Side-chain replacements in an antibody Fv against a Bacillaceae group-specific protein

The target was a group-specific protein from Bacillaceae: MGRNKYEGSWIESNFIEIDWMLSKENLVELLKSVVNGTSQFTHQQICNWCDKHYTDETELDGEKLYDVLEDISTQWDLYLTNTYTLKELQHMDFSKVKLPIEWFERWVGELS

The starting Fv, with VH and VL each numbered sequentially: VH: QITLKESGPTLVKPTQTLTLTCTFSGFSIGTGPDDYSWIRQPPGKALEWLASISGYGLKIYNPSLKSRLTVTKDTSKNQVVLTMTNMDPVDTATYYCARLAQGGFAYWGQGTLVTVSS VL: DIQMTQSPSSLSTSVGDRVTITCRASQDISDDVAWYQQKPGKAPKLLIYDASNLYSGVASRFSGSGSGTDFTFTISSLQPEDVATYFCQQVYRFPSTFGQGTKLEIK

Predicted starting complex, target first:
Amino acid sequence: MGRNKYEGSWIESNFIEIDWMLSKENLVELLKSVVNGTSQFTHQQICNWCDKHYTDETELDGEKLYDVLEDISTQWDLYLTNTYTLKELQHMDFSKVKLPIEWFERWVGELS
Amino acid sequence: QITLKESGPTLVKPTQTLTLTCTFSGFSIGTGPDDYSWIRQPPGKALEWLASISGYGLKIYNPSLKSRLTVTKDTSKNQVVLTMTNMDPVDTATYYCARLAQGGFAYWGQGTLVTVSS
Amino acid sequence: DIQMTQSPSSLSTSVGDRVTITCRASQDISDDVAWYQQKPGKAPKLLIYDASNLYSGVASRFSGSGSGTDFTFTISSLQPEDVATYFCQQVYRFPSTFGQGTKLEIK
Repeated sequence: MGRNKYEGSWIESNFIEIDWMLSKENLVELLKSVVNGTSQFTHQQICNWCDKHYTDETELDGEKLYDVLEDISTQWDLYLTNTYTLKELQHMDFSKVKLPIEWFERWVGELS
Repeated sequence: QITLKESGPTLVKPTQTLTLTCTFSGFSIGTGPDDYSWIRQPPGKALEWLASISGYGLKIYNPSLKSRLTVTKDTSKNQVVLTMTNMDPVDTATYYCARLAQGGFAYWGQGTLVTVSS
Repeated sequence: DIQMTQSPSSLSTSVGDRVTITCRASQDISDDVAWYQQKPGKAPKLLIYDASNLYSGVASRFSGSGSGTDFTFTISSLQPEDVATYFCQQVYRFPSTFGQGTKLEIK
């Protein structure tokens, strides 16, 4: 069966950036909200926030904060590339992608 | 017709940052599903995919190099830009930009050799 | 990462001969394989996509087959202008990866 007929179209999304300032407390709050099921943000939004602040290197609240930001950003990319084919990624709505909750629990633990 | 051309320095010293620009002619990169990628080839070795950016601005990086790479696009100039930090002699390669179409990279720039040495 | 193991690494044969080159993927990649020709100092040229589809404008003597992990590229009757390096690429998952290539010579 010809399952590879569709020529990819990356889905445009109405992505809204999280406008919180970088702090350990804000990162912990974002991560705990996912663990608790109360997050007002998608996993994409949270991971993009981490990537932005890691890339900008505008402020480091100790070595551990920087390491966790980097890990979250890296694991998002790895999850996408390890879980989905190139053709699937071209058709996905990334706002609906959810990382394993236990990853968020681990990151919260690393910040304590 | 559709052409891609890489531009940037051909000689870079170790630890410096490389910035390469791919300029498109005969095609607008502003929107759409297309994958614009950077791929390099060390002399006599296999090609290595580095990063991709879509017409919608979504980005994916080779995980082994992610900490050193940034890809962006500038639709007003019809360009895709790669930045690679902390260059080392092992990064000496021909760098290509390429566009994915029909299950393969059908469009390539001519390539630019970047040599990393003291 | 998905490894693409290509064989042979080099091949020398005569004009008019049938040429066969294989790639093996380290995991099932469906039919998401492309084949390229690269001449010295030039960018790769796409010949085959989705394992078996001939790209537009490519000579019909080039063909591909395979699915899953084992893929074959064939030149039905070698021509002098076919002297080049040929390689496969998986386009199934990022990072997309390439075979090391097969250098094809005449004689």

Every structure and every effect on binding described here was computed, and none was measured.

Round 1 introduced VH Lys59Thr/VL Tyr92Val. The lysine, in CDR-H2, only grazed target Trp10, while the tyrosine, in CDR-L3, lay against target Thr85 and shared a backbone-to-backbone hydrogen bond with Leu86. The pair was predicted to weaken binding, so the starting design remained the incumbent, the best so far. No reliable pose emerged. A β-branched valine may have suited that backbone pairing poorly, but neither replacement was tested alone.

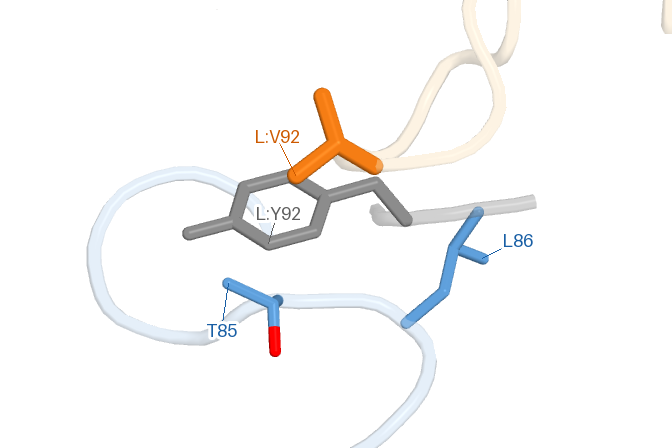
VL Tyr92Val beside target Thr85 and Leu86, with the old side chain gray, the new one orange and target residues blue. These views use one predicted model apiece and draw its polar contacts as dashes; some don't hold up in repeat predictions, and the text doesn't count them.

Round 2 tested VL Phe94Ile, exchanging a CDR-L3 ring that rested on target Thr81, Leu86 and Leu89. The variant was predicted to bind worse and could not be placed with confidence. Since isoleucine is also hydrophobic, this patch probably needed the reach or flat face of the ring as well.

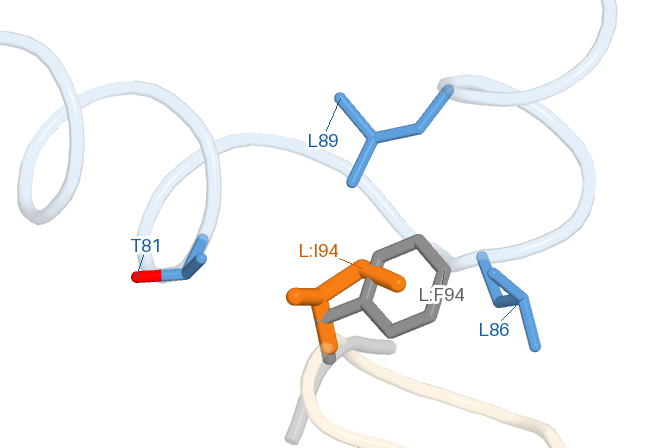
VL Phe94Ile with target Thr81, Leu86 and Leu89.

In round 3, VH Leu58Phe/VL Tyr92Ile changed a CDR-H2 leucine that touched target Phe94 and the tyrosine beside target Thr85 and Leu86. Predicted binding weakened. Without a dependable pose the cause stayed uncertain, although a β-branched residue had again replaced the ring at VL 92.

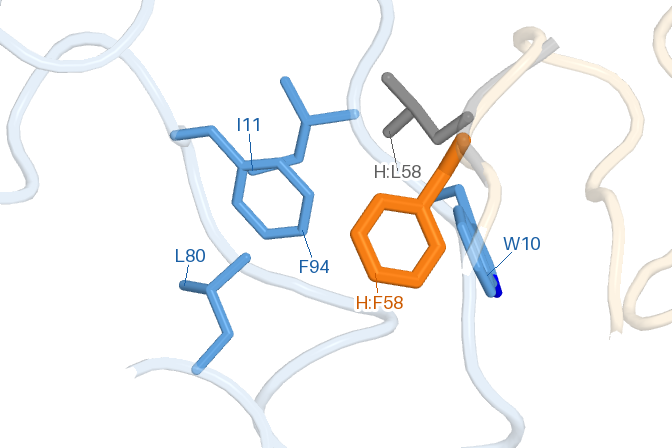
VH Leu58Phe, laid onto the earlier design's pose, near target Trp10, Leu80 and Phe94.

Round 4 combined VH Ser54Lys/VL Asp50Leu. The CDR-H2 serine had no lasting contact, whereas the CDR-L2 aspartate formed a salt bridge with target Lys87. This design was predicted to bind worse, and its placement was unresolved. Leucine cannot pair with a positive charge, so losing the bridge was a plausible cost, though the added lysine could also have interfered.

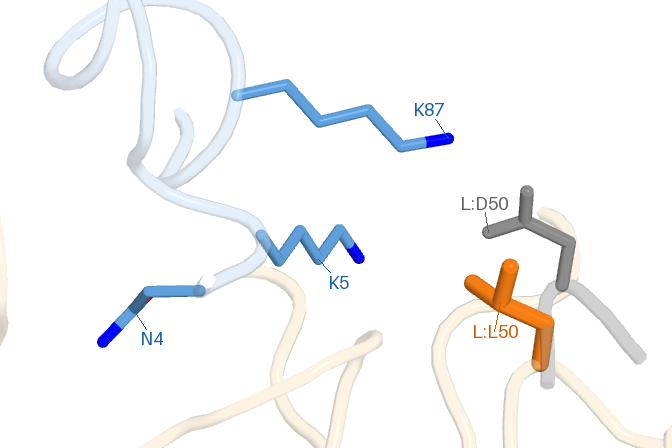
VL Asp50Leu with target Asn4, Lys5 and Lys87.

Round 5 made the single replacement VH Tyr56Asp, removing a CDR-H2 ring that leaned on target Trp10 and Glu12. Predicted binding was about unchanged, and the incumbent stayed. The pose shifted, leaving the aspartate only brushing target Glu12. The ring's contacts apparently mattered little in this setting, or the shift made up for them.

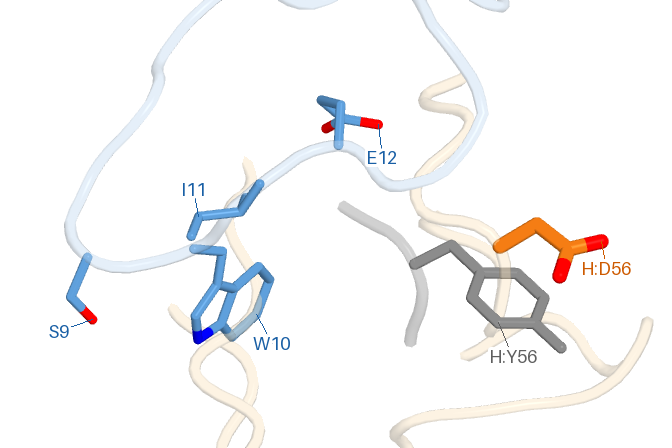
VH Tyr56Asp with target Ser9, Trp10, Ile11 and Glu12.

Round 6 tried VH Leu58Phe/VH Ile60Gln in CDR-H2, where the leucine met target Phe94 and the isoleucine met target Thr81. The variant was predicted to bind about as well as the incumbent and was not kept. In an altered pose, the phenylalanine reached target Trp10, Leu80 and Phe94, the glutamine skimmed Asp77 and Thr81, and VL Arg93 gained a hydrogen bond to the target Thr81 backbone. Gains and losses may have cancelled. The tolerance of phenylalanine here also cast suspicion on VL Tyr92Ile in round 3.

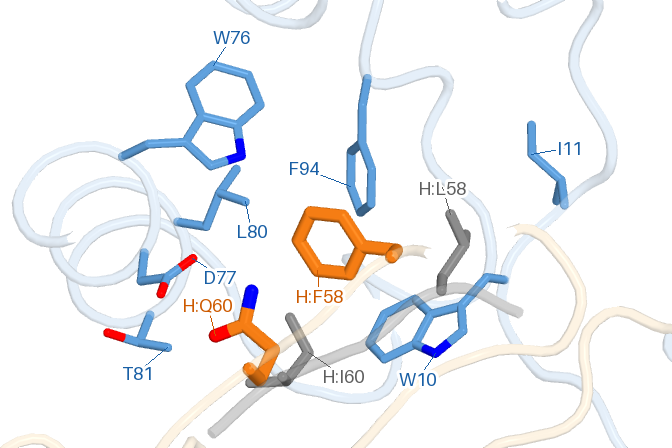
VH Leu58Phe/VH Ile60Gln with target Trp10, Asp77, Leu80, Thr81 and Phe94.

Round 7 brought together VH Ser54Tyr/VH Leu100Tyr/VL Arg93Thr. The serine had no steady partner, the CDR-H3 leucine lightly touched target Leu86 and Gln90, and the CDR-L3 arginine hydrogen-bonded to the backbone of target Asn82. The combination was predicted to weaken binding and gave no trustworthy pose. Crowding by the new rings and loss of the arginine's bond were both possible causes.

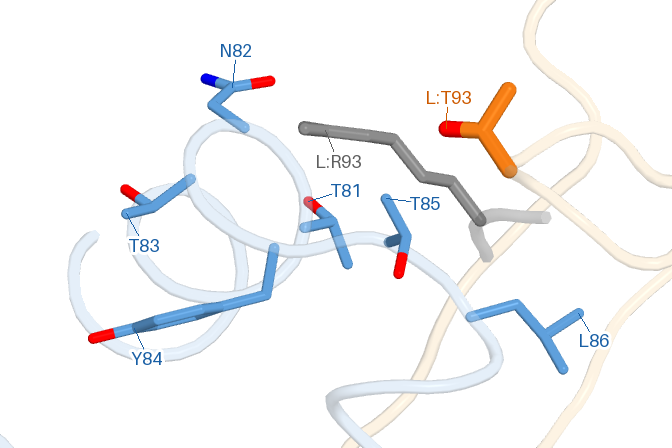
VL Arg93Thr beside the target stretch from Thr81 to Leu86.

In round 8, the replacements were VH Leu58Lys/VH Ile60Val/VL Asp32Ile. The VH residues had contacted target Phe94 and Thr81, respectively, and the CDR-L1 aspartate had lain against target Lys87 in a salt bridge. The prediction was for worse binding, with no settled arrangement of the complex. Removing a charge partner or putting lysine beside a nonpolar surface could each have contributed.

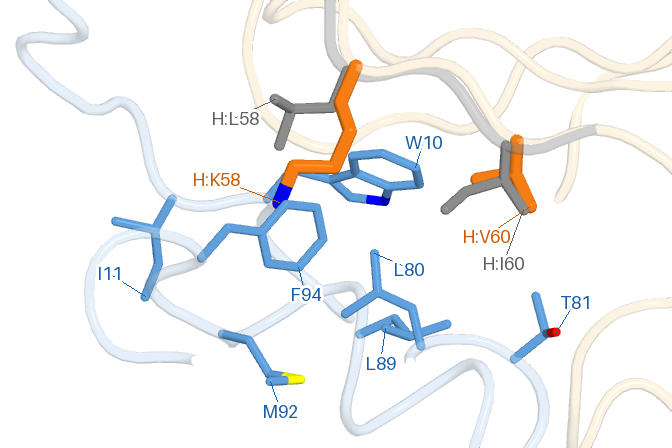
VH Leu58Lys/VH Ile60Val, laid onto the earlier design's pose, near target Leu80, Thr81 and Phe94.

Round 9 altered neighbours in CDR-L3 with VL Tyr92Gly/VL Arg93Thr. The old residues had bonded to the target backbone at Leu86 and Asn82, respectively, and the tyrosine also covered Thr85. Binding was predicted to weaken, and the Fv could not be positioned reliably. Glycine can still make backbone hydrogen bonds, but it may have loosened the loop, while threonine lacks arginine's reach.

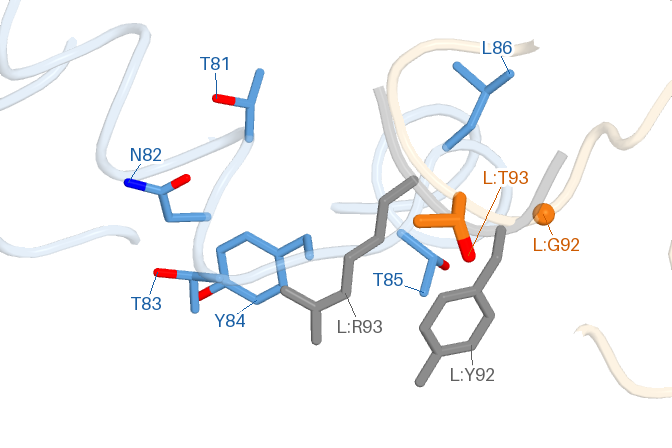
VL Tyr92Gly/VL Arg93Thr with target Asn82, Thr85 and Leu86.

Round 10 paired VH Tyr56His/VH Gln102Glu. The tyrosine had rested on target Trp10 and Glu12, and the CDR-H3 glutamine had no consistent contact. This variant was predicted to bind better and became the incumbent. The pose moved, yet the histidine only grazed those same target residues and the glutamate found no steady partner, so their contacts did not explain the gain.

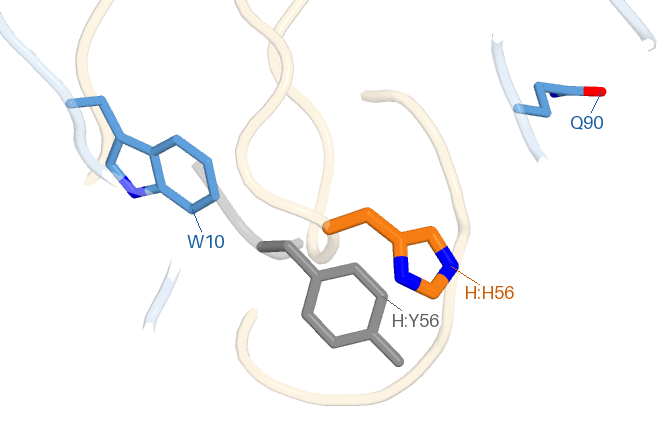
VH Tyr56His near target Trp10 and Gln90, with the old binder laid onto the new pose.

Round 11 applied VL Arg93Tyr to this incumbent, in which the arginine hydrogen-bonded to the backbone of target Thr81 and Asn82. The replacement was predicted to weaken binding and was dropped. The tyrosine settled against target Tyr84 and Thr85 in a shifted pose. Backbone carbonyls near a helix end are good partners for arginine, and aromatic packing apparently could not substitute, in keeping with the earlier variants that carried threonine here.

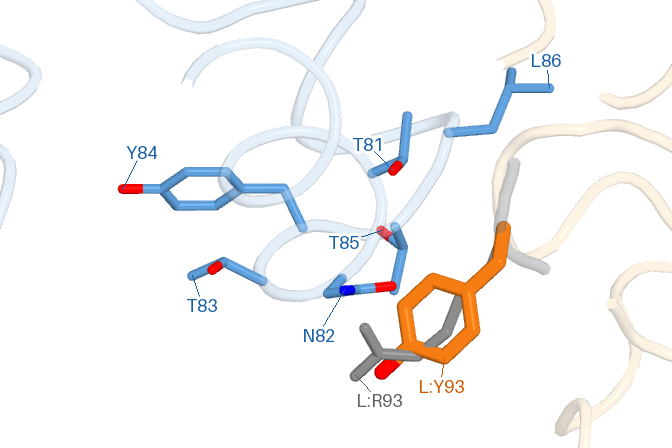
VL Arg93Tyr with target Thr81, Asn82, Tyr84 and Thr85.

Round 12 introduced VH Asp35Phe/VH His56Tyr/VL Ser96Leu. The CDR-H1 aspartate had hydrogen-bonded to target Gln90, the histidine had brushed target Trp10 and Glu12, and the CDR-L3 serine had no stable contact. The design was predicted to bind far better, and all three replacements passed into the incumbent.

The phenylalanine now packed against target Leu86, Leu89 and Gln90, the restored tyrosine hydrogen-bonded to target Trp10 and lay against both it and Phe94, and the leucine just reached target Leu86. As the pose changed, VH Leu58 moved from target Phe94 to Asp77, Leu80 and Thr81. Framework VH Lys66 lost its salt bridge with target Asp77, and VL Phe94 left target Thr81. Covering the target's helical leucines with a ring in place of a charge was a likely benefit, although no replacement could be credited separately.

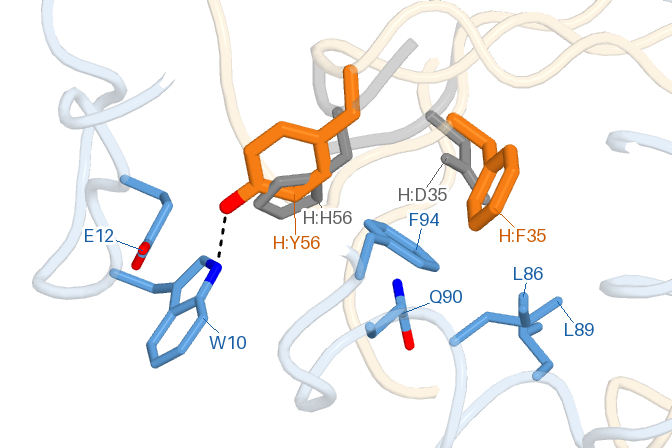
VH Asp35Phe/VH His56Tyr near target Trp10, Leu86, Leu89 and Gln90, with the old binder laid onto the new pose.

Round 13 tested VH Gly32Met/VH Ala101Thr/VL Leu96Glu. The CDR-H1 glycine had no regular partner, while the CDR-H3 alanine and the leucine made glancing contact with target Gln90 and Leu86, respectively. Together they were predicted to weaken binding. In the rearranged complex, methionine lay on target Tyr6 and Trp10, threonine skimmed Glu7 and Gln90, and glutamate pressed against Leu86. The cost of placing a charge on a hydrophobic surface may have outweighed the added packing.

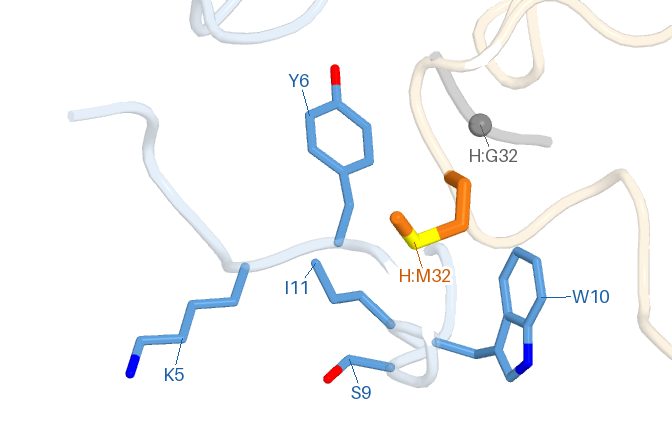
VH Gly32Met with target Tyr6, Ser9 and Trp10.

In round 14, VH Gly55Phe/VH Glu102His replaced a CDR-H2 glycine without steady contacts and the glutamate, which by now hydrogen-bonded to target His91. Predicted binding stayed about level, and the incumbent was retained. With a shift in pose, the phenylalanine met target Trp10 and the histidine grazed Tyr6, while VH Pro33 and VH Tyr56 gained hydrogen bonds to target Gln90 and Leu89, respectively. These additions perhaps only offset the lost bond to target His91.

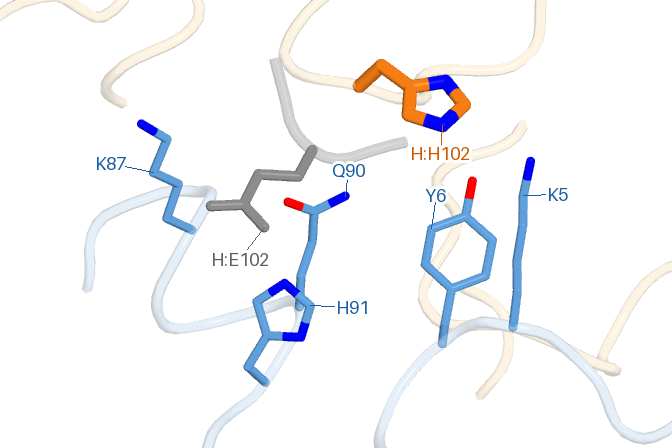
VH Glu102His with target Tyr6, Gln90 and His91.

Round 15 examined VH Ala101Glu, at a position in faint contact with target Gln90. It was predicted to leave binding much the same and was not adopted. The glutamate only brushed target Tyr6 and Gln90, so its charge probably remained in water at little cost or benefit.

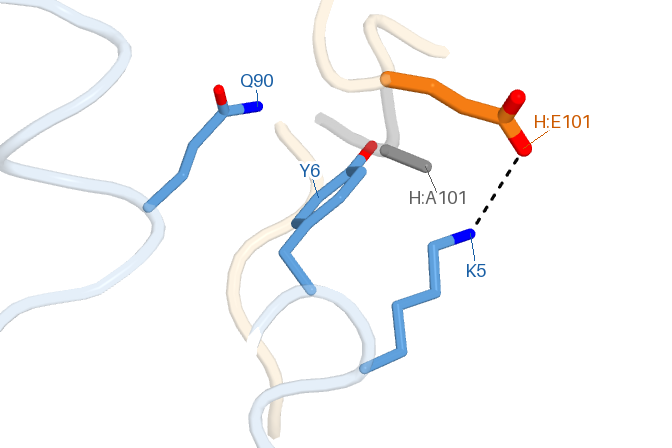
VH Ala101Glu with target Lys5, Tyr6 and Gln90.

Round 16 combined VH Ile60Phe/VL Asp31Leu/VL Phe94Glu. The isoleucine had touched target Thr81, the CDR-L1 aspartate had formed a salt bridge with target Lys87, and the VL ring had covered target Leu86 and Leu89. The variant was predicted to bind worse. The pose shifted, with the new VH ring on target Thr81 and Leu86, the leucine disengaged and the glutamate against target Thr81. Losing both a charge pair and the VL ring probably hurt, the latter echoing round 2.

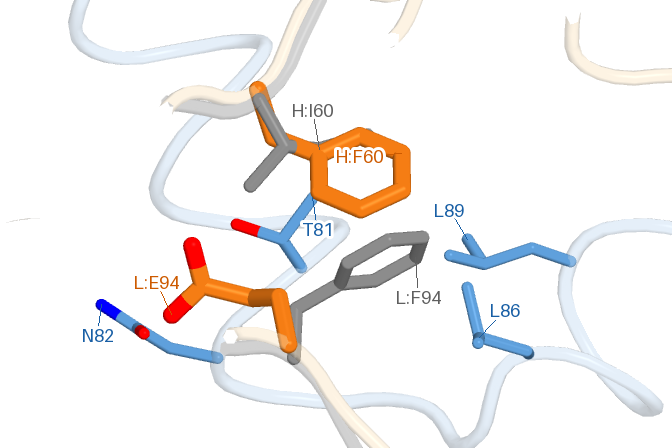
VH Ile60Phe/VL Phe94Glu with target Thr81, Leu86 and Leu89.

Round 17 made VH Ile60Ala alone, shortening the side chain that rested on target Thr81. This was predicted to strengthen binding, and the variant became the incumbent. Alanine scarcely reached target Thr81, and VH Leu58 lost its contact there. Elsewhere, VL Tyr49 gained packing against target Lys5 and Tyr6, and VL Tyr55 against target Tyr6. The smaller residue seemingly let the Fv settle into a pose that engaged more of VL.

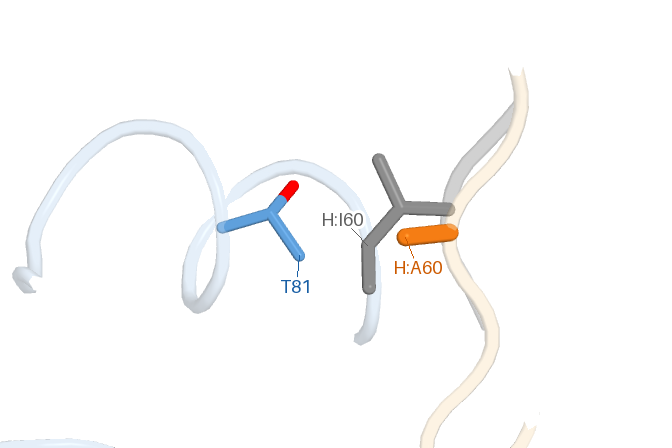
VH Ile60Ala beside target Thr81.

The best design overall carried VH Asp35Phe/VH Ile60Ala/VH Gln102Glu/VL Ser96Leu, with VH 56 back at its original tyrosine. It was predicted to bind far better than the start, and its interface was modelled with confidence.

Its sequence was: VH: QITLKESGPTLVKPTQTLTLTCTFSGFSIGTGPDFYSWIRQPPGKALEWLASISGYGLKAYNPSLKSRLTVTKDTSKNQVVLTMTNMDPVDTATYYCARLAEGGFAYWGQGTLVTVSS VL: DIQMTQSPSSLSTSVGDRVTITCRASQDISDDVAWYQQKPGKAPKLLIYDASNLYSGVASRFSGSGSGTDFTFTISSLQPEDVATYFCQQVYRFPLTFGQGTKLEIK

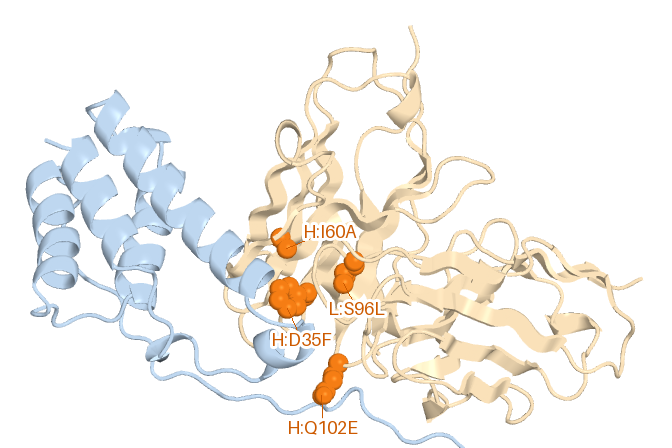
The whole final complex, with the target pale blue, the binder pale orange and side chains that differ from the start as orange spheres.

Taken together, the predictions favored aromatic cover for target Leu86 and Leu89, supplied by VH Phe35 and VL Phe94, and acidic partners for target Lys87, supplied by VL Asp31, Asp32 and Asp50. They also favored keeping VL Tyr92 and Arg93, which held the target backbone between Asn82 and Leu86. In the final model, VH Thr31, Pro33 and Tyr56 surrounded target Trp10, and VH Leu58 gave nonpolar contact to target Leu80 and Leu89. VH Lys59 bridged to target Asp51 and Asp77, and VH Glu102 hydrogen-bonded to target His91. A small residue was preferred at VH 60, accompanied by packing of VL Tyr49 and Tyr55 on target Tyr6.

The clearest things to avoid, each predicted from a single replacement, were trading the VL Phe94 ring for a branched aliphatic side chain and trading VL Arg93 for an aromatic one. Less certainly, because the changes came in groups, the predictions disfavored removing the VL Tyr92 ring, stripping the aspartates around target Lys87 and putting acidic residues at VL 94 or 96, beside the target's leucines.